# Nanobody variants against a Succinivibrionaceae transcriptional regulator

The target is a predicted transcriptional regulator from Succinivibrionaceae, or possibly one domain of it.

Target sequence: MEGQTFKRIRLALGFTGDELAHELNVSGNYIRLVETNKKPVSELLEYKIMDQLRRRYHSNDPLFTILT

Starting nanobody binder, numbered sequentially along the chain: EVQLLESGGGLVQAGDSLRLSCAASGRTFSIIAVGWFRQAPGKEREFVAAIKWTIDRTYYADSVKGRFTISRDNAKNTVYLQMNSLKPEDTAIYYCAAQTEVRDDNDFRTGDFDYWGQGTQVTVSS

In silico complex, binder last:
């Protein structure tokens, strides 16, 4: 997953960078580095944000289908 | 495409409680946040409270923290503002508003909200 895609998912969920960082138990600076491609979106980080998306949107929801 | 309808306003005494409702209809799946704003005579609209629809997080202006509670009923597409310990300074027209464009901040400016209700009057006498 690219950092720009990670950012798009975060914004679509409605989290600020700091709110998502708190939710995922990471620093806000780490989120910024990931979203600007200065650090990779790890498989674990990708799983965590996709889990947030699943928790907010059912798999049959048209918005969830668009985002995934 | 989103329609908002406020209800629950009225005349009350200082110290009383009121509950405002905001019924959303239309393309409600596009809503990011619902907010309450208020406008006293001769003043600008000011932020009161908001709830982010997707993450169930709530936000309050400092002047209402501990007295006002925003909540949502997902089954009815309805947002509530419970107003307790009302003061004369709470007298205003209260507006419900919907934010449908993503933002990377929690500033809740009036310009960040695309759809507005007509408003409901709340009057608190001393």
């Amino acid at each position: 997953m690219e950092g720009q895609t990670f950012k798009r998912i975060r914004l679509a969920l409605g989290f600020t960078g700091d709110e998502l960082a708190h939710e995922l138990n990471v620093s806000g600076n780490y989120i910024r580095l990931v979203e600007t491609n200065k650090k990779p979106v790890s498989e674990l980080l990708e799983y965590k944000i996709m889990d947030q998306l699943r928790r907010r949107y059912h798999s049959n929801d048209p918005l969830f289908t668009i985002l995934t | 495409e989103v329609q908002l309808l406020e209800s629950g306003g009225g005349l009350v005494q200082a110290g009383d409680s009121l509950r405002l409702s905001c019924a959303a209809s239309g393309r409600t799946f596009s809503i990011i946040a619902v907010g309450w704003f208020r406008q006293a005579p001769g003043k600008e609209r000011e932020f009161v409270a908001a709830i982010k629809w997707t993450i169930d997080r709530t936000y309050y202006a400092d002047s209402v923290k501990g007295r006002f509670t925003i909540s949502r009923d997902n089954a009815k597409n309805t947002v509530y503002l419970q107003m307790n310990s009302l003061k004369p300074e709470d007298t205003a027209i209260y507006y419900c508003a919907a934010q449908t464009e993503v933002r990377d901040d929690n500033d809740f400016r009036t310009g960040d909200f695309d759809y507005w209700g007509q408003g409901t009057q709340v009057t608190v006498s001393s």

All structures and binding outcomes described here are computed, not measured.

## Variant 1: I55→S and Y59→F

Replacing I55 and Y59 in the binder's CDR2 with serine and phenylalanine is predicted to weaken binding sharply. In the parent sequence, I55 rests against target F15, while Y59 lies against and hydrogen-bonds to target E19. The variant loses both a hydrophobic side chain and a hydroxyl, and cannot be placed reliably on the target. Either loss could be responsible.

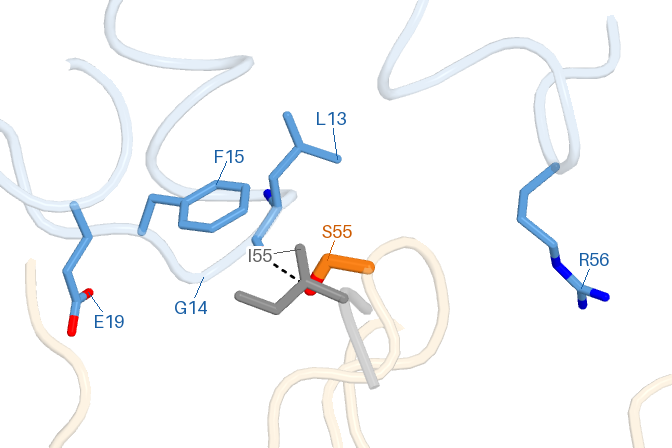
I55→S near target L13, F15 and R56, with the old side chain in gray, the new one in orange and target residues in blue. Dashes in these pictures mark polar contacts in a single prediction; the text goes by what most predictions agree on, which may be fewer bonds.

## Variant 2: T54→R

With T54→R in CDR2, the binder ranks far higher. Threonine hydrogen-bonds to the backbone of target L13 and, through its own backbone, to target R56. Arginine gives up the L13 bond but adds another to R56, lies against target Y57 and forms a salt bridge with target D61. Binder I55 also gains contact with target L13. Arginine's length and charge probably let it engage this loop beyond threonine's reach. This variant becomes the parent sequence.

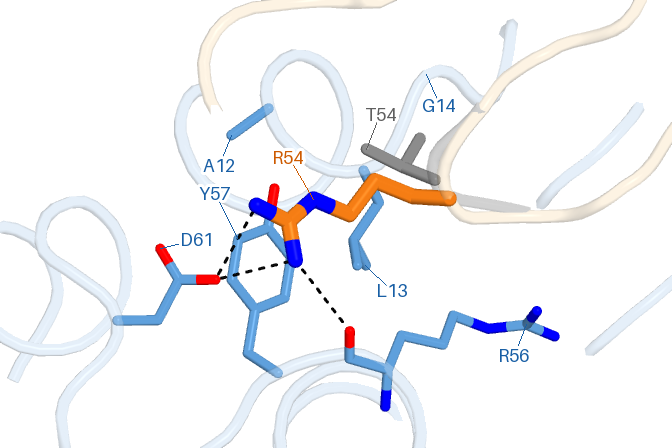
T54→R with target L13, R56, Y57 and D61.

## Variant 3: I32→V and V102→G

Together, I32→V in CDR1 and V102→G in CDR3 are expected to enhance affinity. Position 32 only grazes target A12 and G14, and now L11 too, while glycine gives up most of valine's contact with L11. Elsewhere, binder R57 gains a salt bridge to target E19, and binder Y59 stops resting against it. Smaller residues may let the loops settle differently, but neither replacement can be credited alone. Both join T54→R in the parent sequence.

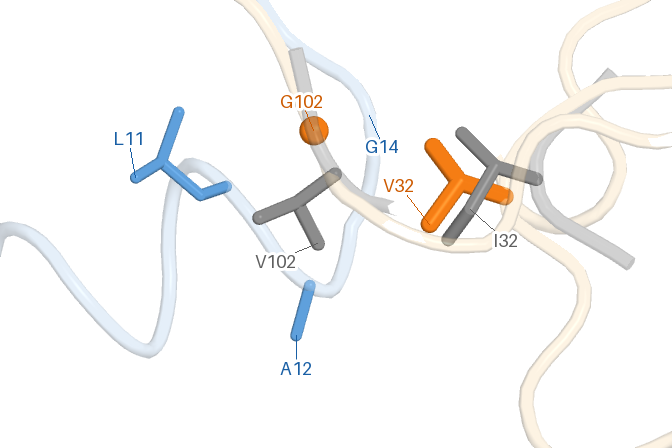
I32→V and V102→G beside target L11, A12 and G14.

## Variant 4: I55→V

Predicted affinity is lower with I55→V. Valine touches the same target residues as isoleucine: L13, F15 and R56. However, binder R54 loses its hydrogen bond to target Y57, and binder R57 its salt bridge to target E19. Being one carbon smaller, valine may fill the site less well and shift its CDR2 neighbors.

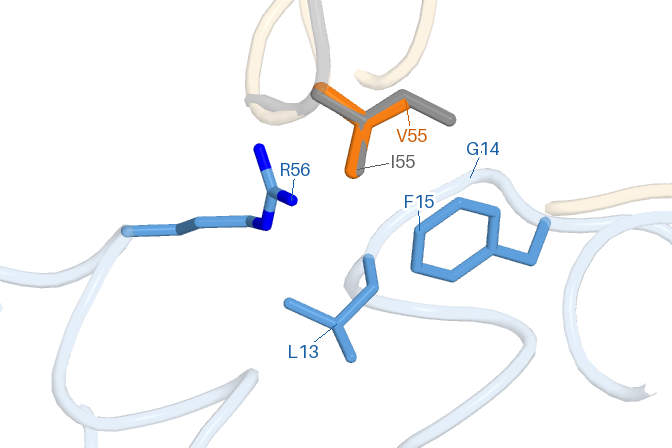
I55→V among target L13, F15 and R56.

## Variant 5: R103→D

The CDR3 replacement R103→D ranks far lower. Arginine only brushes target L11, F15 and T16, yet the aspartate variant yields no dependable model of the complex. Such light contacts do not explain the loss. A third consecutive acid, beside binder D104 and D105, might disturb the loop.

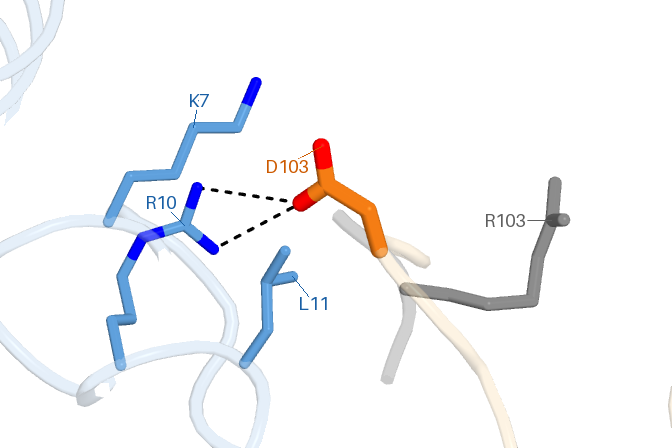
R103→D near target K7, R10 and L11.

## Variant 6: R57→K and G102→N

Combining R57→K in CDR2 with G102→N in CDR3 is expected to reduce affinity greatly. Binder R57 forms salt bridges with target E19 and E23, both helical, whereas lysine merely lies against E19. Asparagine presses on target L11, and binder Y59 and D104 gain contacts, but binder R54 loses its hold on target Y57. Lysine may be unable to span two acids as arginine's broad tip does, though asparagine could share the blame.

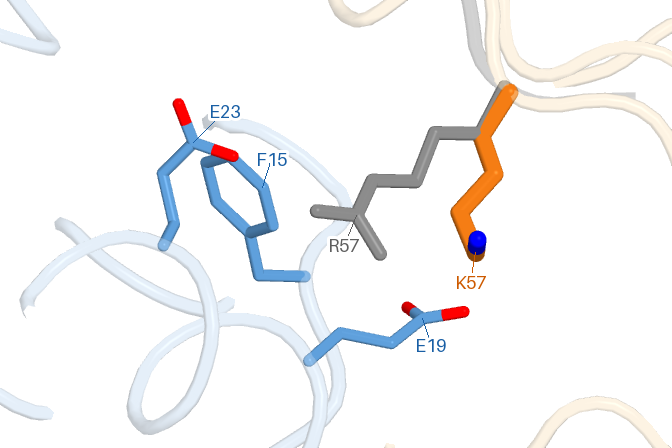
R57→K with target F15, E19 and E23.

## Variant 7: K52→Q and R54→I

The CDR2 pair K52→Q and R54→I is predicted to weaken binding severely. In the parent sequence, K52 hydrogen-bonds to the backbone of target G14 and pairs with target E19, while R54 pairs with target D61. Neither new side chain can form a salt bridge, and no reliable binding orientation emerges. Losing two positive charges is a plausible cause, but their shares are unknown.

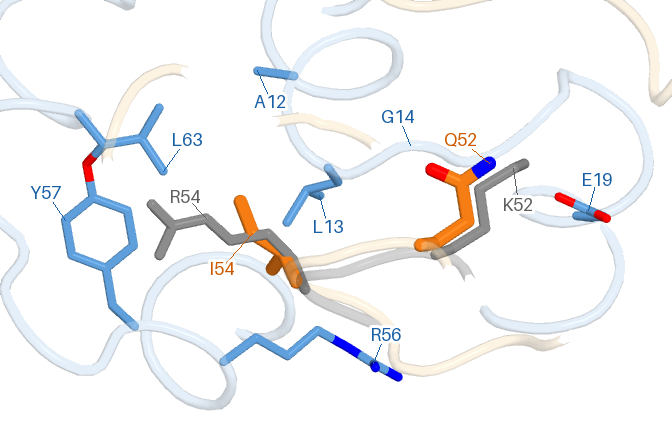
K52→Q and R54→I near target G14, E19, R56 and Y57.

## Variant 8: R57→W and D104→H

Predicted affinity is much lower with R57→W in CDR2 and D104→H in CDR3. Tryptophan lies against target E19 and H22 and hydrogen-bonds to E23, but both of arginine's salt bridges disappear. Histidine trades aspartate's salt bridge with target R10 for a backbone hydrogen bond to target G17. The new contacts appear to be poor compensation for three charge pairs.

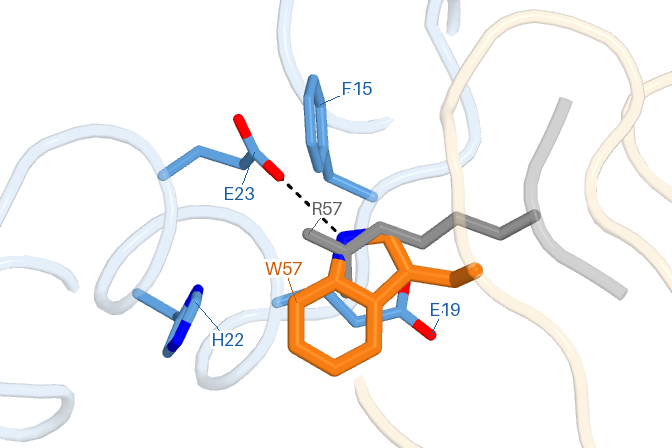
R57→W beside target E19, H22 and E23.

## Variant 9: G102→N and D105→S

A binder carrying G102→N and D105→S in CDR3 ranks far lower. Asparagine rests on target L11 and hydrogen-bonds to its backbone, where glycine hardly makes contact. Serine, like aspartate, only skims target T16. The contacts do not account for the drop, which might instead reflect a change in loop shape or charge.

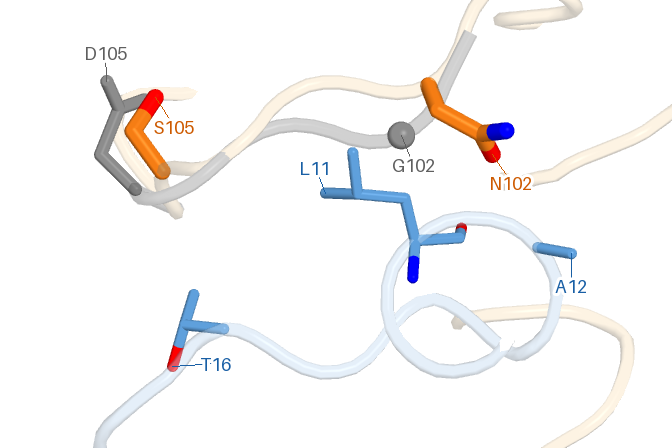
G102→N and D105→S with target L11, A12 and T16.

## Variant 10: N106→K

In CDR3, N106→K is expected to reduce affinity substantially. Asparagine hydrogen-bonds to target E19. Lysine lies against that acid without forming a salt bridge, and binder K52 and R57 both lose theirs to it. A third positive side chain probably crowds a site already served by two.

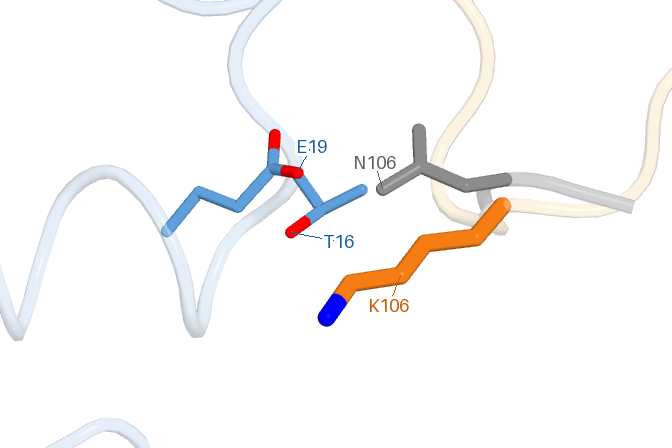
N106→K near target T16 and E19.

## Variant 11: Y59→K and N106→S

Pairing Y59→K in CDR2 with N106→S in CDR3 is predicted to weaken binding. Both original residues hydrogen-bond to target E19. Lysine makes no lasting target contact, and serine only grazes target T16 and E19. Among other shifts, binder R57 loses its salt bridge to target E23. The two neutral hydrogen-bond donors seem to matter, although their effects are not separated here.

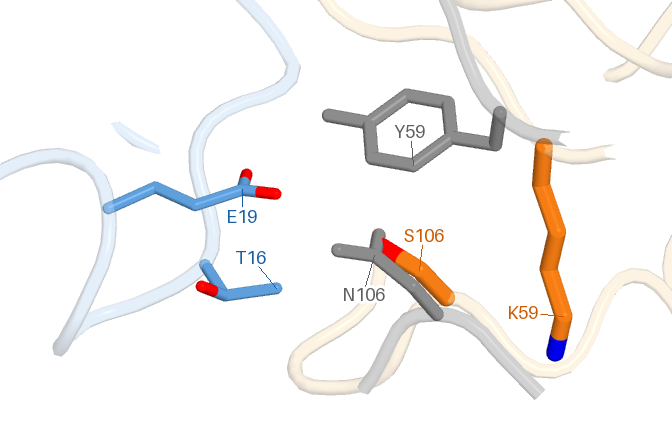
Y59→K and N106→S around target T16 and E19.

## Variant 12: K52→R and R103→Y

With K52→R in CDR2 and R103→Y in CDR3, predicted affinity is far lower. The binder has no well-defined placement, so new contacts cannot be assigned. Arginine keeps the charge at 52 but may be too bulky for lysine's position between target G14 and E19. Tyrosine removes a charge at the lightly contacting position 103, which could also be responsible.

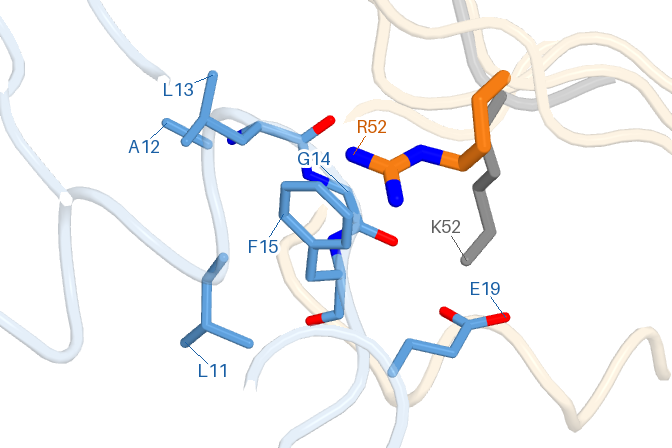
K52→R, with the variant laid onto the parent's pose, near target G14, F15 and E19.

## Variant 13: R54→M

The R54→M variant ranks lower. Methionine lies along target R56 and Y57 and hydrogen-bonds to R56 through its backbone. It cannot reproduce arginine's side-chain hydrogen bonds or the salt bridge to target D61. A long, flexible side chain thus seems to supply only part of what arginine offers.

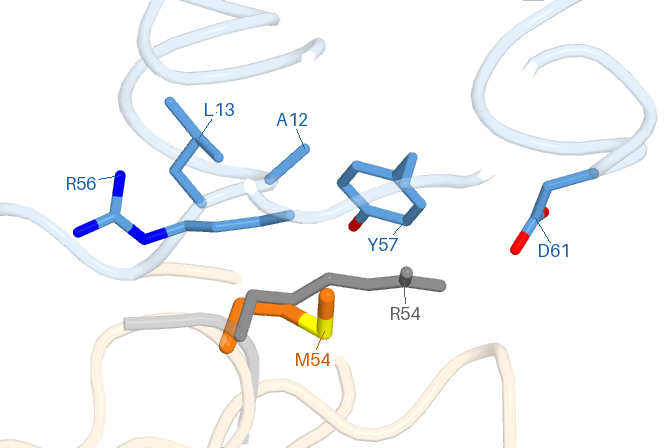
R54→M with target R56, Y57 and D61.

## Variant 14: R103→K

Predicted affinity is essentially unchanged by R103→K. Lysine brushes target L11, F15 and T16 just as arginine does. Set beside the large loss with aspartate, this suggests that a long, positive side chain suits the position, whatever the shape of its tip. The parent sequence keeps R103.

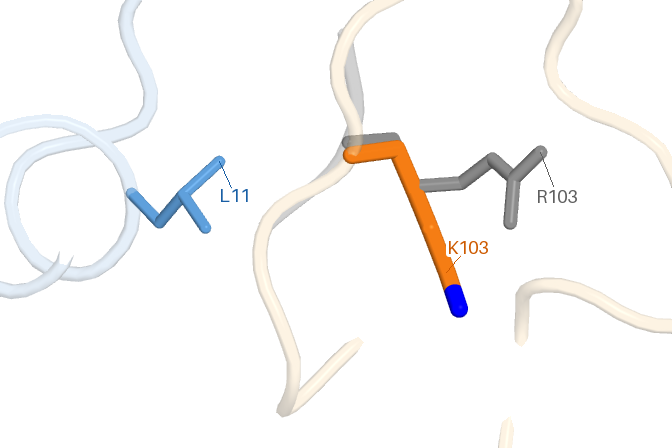
R103→K beside target L11.

## Variant 15: Y59→F

On its own, Y59→F is expected to reduce affinity. Removing the hydroxyl ends the hydrogen bond to target E19 and leaves the ring in only faint contact, pointing to the hydroxyl as the useful part. The loss is smaller than in variant 1, hinting that I55→S contributed there, although the parent sequences differ.

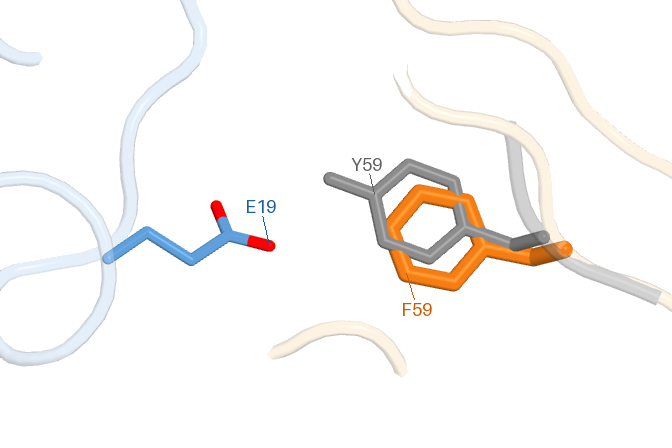
Y59→F beside target E19.

## Variant 16: D104→E

The binder ranks about the same with D104→E. The longer acid keeps the salt bridge to target R10 and adds one to K7 on the same helix, while binder R54 loses its hydrogen bond to target Y57. These changes may offset each other, or the extra charge pair may be worth little. The parent sequence retains D104.

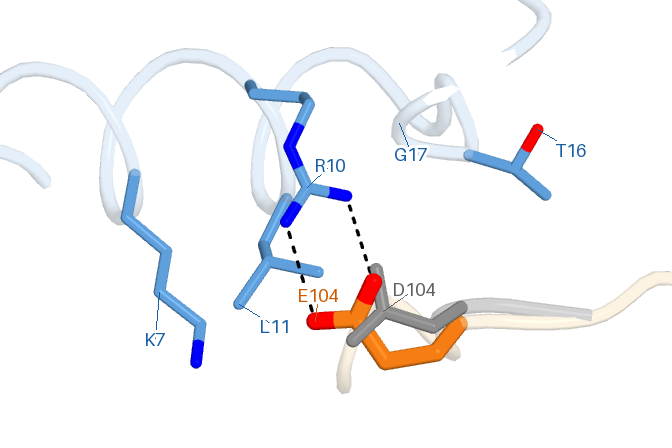
D104→E with target K7, R10 and L11.

## Variant 17: R54→H

Histidine in place of binder R54 is predicted to weaken binding. It rests against target L13 and loses arginine's interactions with target R56, Y57 and D61. Shorter and mostly uncharged, histidine appears unable to reach across and pair with the acid.

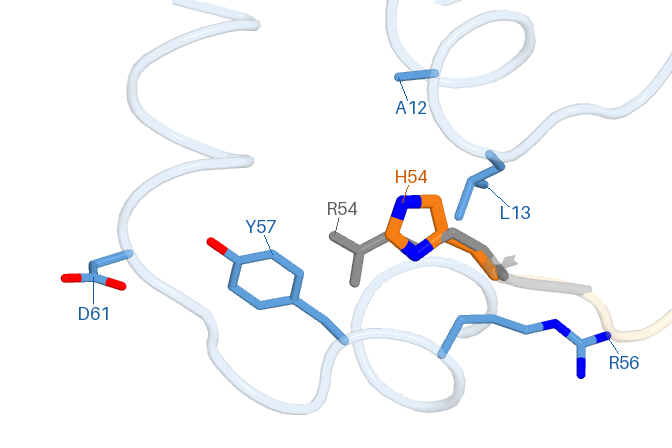
R54→H near target L13, R56, Y57 and D61.

## Variant 18: R54→T

The reversion R54→T ranks far lower. Threonine again hydrogen-bonds to the backbone of target L13 and touches L13 and R56, but leaves target Y57 and D61 unengaged. Binder G102 gains a backbone hydrogen bond to target L11, while binder K52 and I55 each lose a contact. The result mirrors variant 2 and supports arginine's value in this parent sequence too.

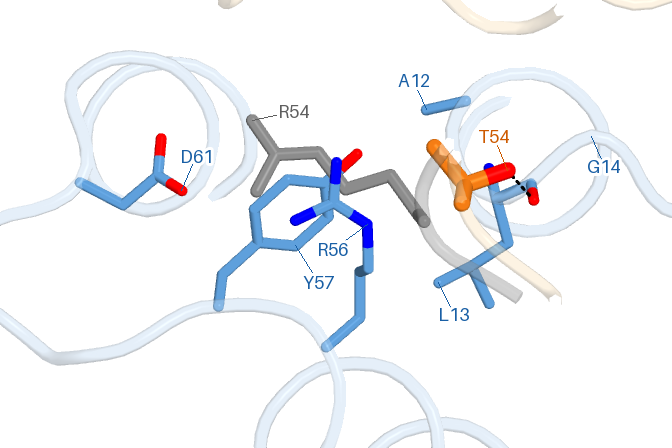
R54→T with target L13, R56, Y57 and D61.

## Variant 19: I55→Q and D104→E

Making I55→Q and D104→E together is expected to reduce affinity sharply. Glutamine hydrogen-bonds to the backbone of target L13 and G14 and still touches F15, but loses isoleucine's close fit against L13 and R56. Binder R57 also loses its salt bridge to target E19. Glutamate again pairs with target K7 and R10. Since D104→E alone is neutral, the likely cause is polar glutamine in a largely hydrophobic site.

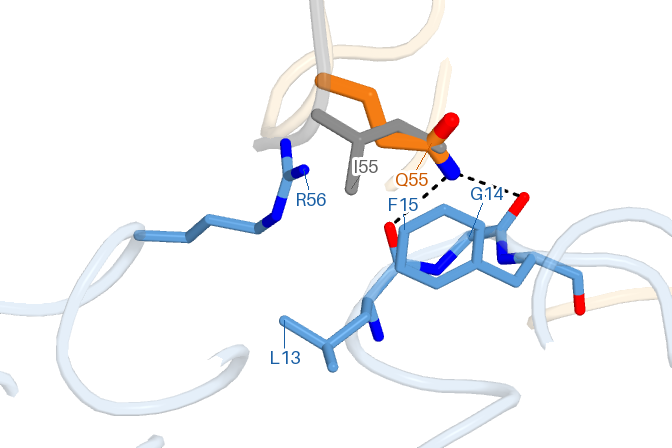
I55→Q among target L13, G14, F15 and R56.

## The final design

Variant 3, carrying I32→V, T54→R and V102→G, is the best overall. It ranks far higher than the starting binder, and its interface is predicted with moderate confidence.

Final sequence: EVQLLESGGGLVQAGDSLRLSCAASGRTFSIVAVGWFRQAPGKEREFVAAIKWRIDRTYYADSVKGRFTISRDNAKNTVYLQMNSLKPEDTAIYYCAAQTEGRDDNDFRTGDFDYWGQGTQVTVSS

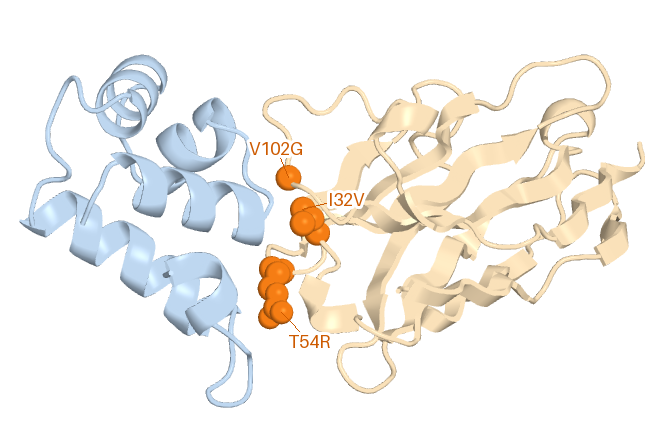
The whole final complex, with the target in pale blue, the binder in pale orange and side chains that differ from the start as orange spheres.

## What this target wants from a binder

The predictions favor an interface carried mainly by CDR2. Binder position 54 does best with arginine, which reaches target R56, Y57 and D61. Position 55 favors hydrophobic isoleucine against target L13, F15 and R56 over smaller or polar residues.

Target E19 is the polar hub, meeting two positive binder side chains, K52 and R57, and two neutral donors, Y59 and N106. Binder R57 also reaches target E23. The predictions favor keeping this arrangement, although K52 and R57 are only replaced alongside other residues.

In CDR3, either acid at 104 pairs with target R10, and either arginine or lysine suits 103. Valine at 32 and glycine at 102 are favored as a pair, while binder F29 in CDR1 contacts target P62, a role left untested.

The predictions argue against an acid at 103, a lysine at 106, loss of the hydroxyl at 59, and trading the existing salt bridges for other contacts.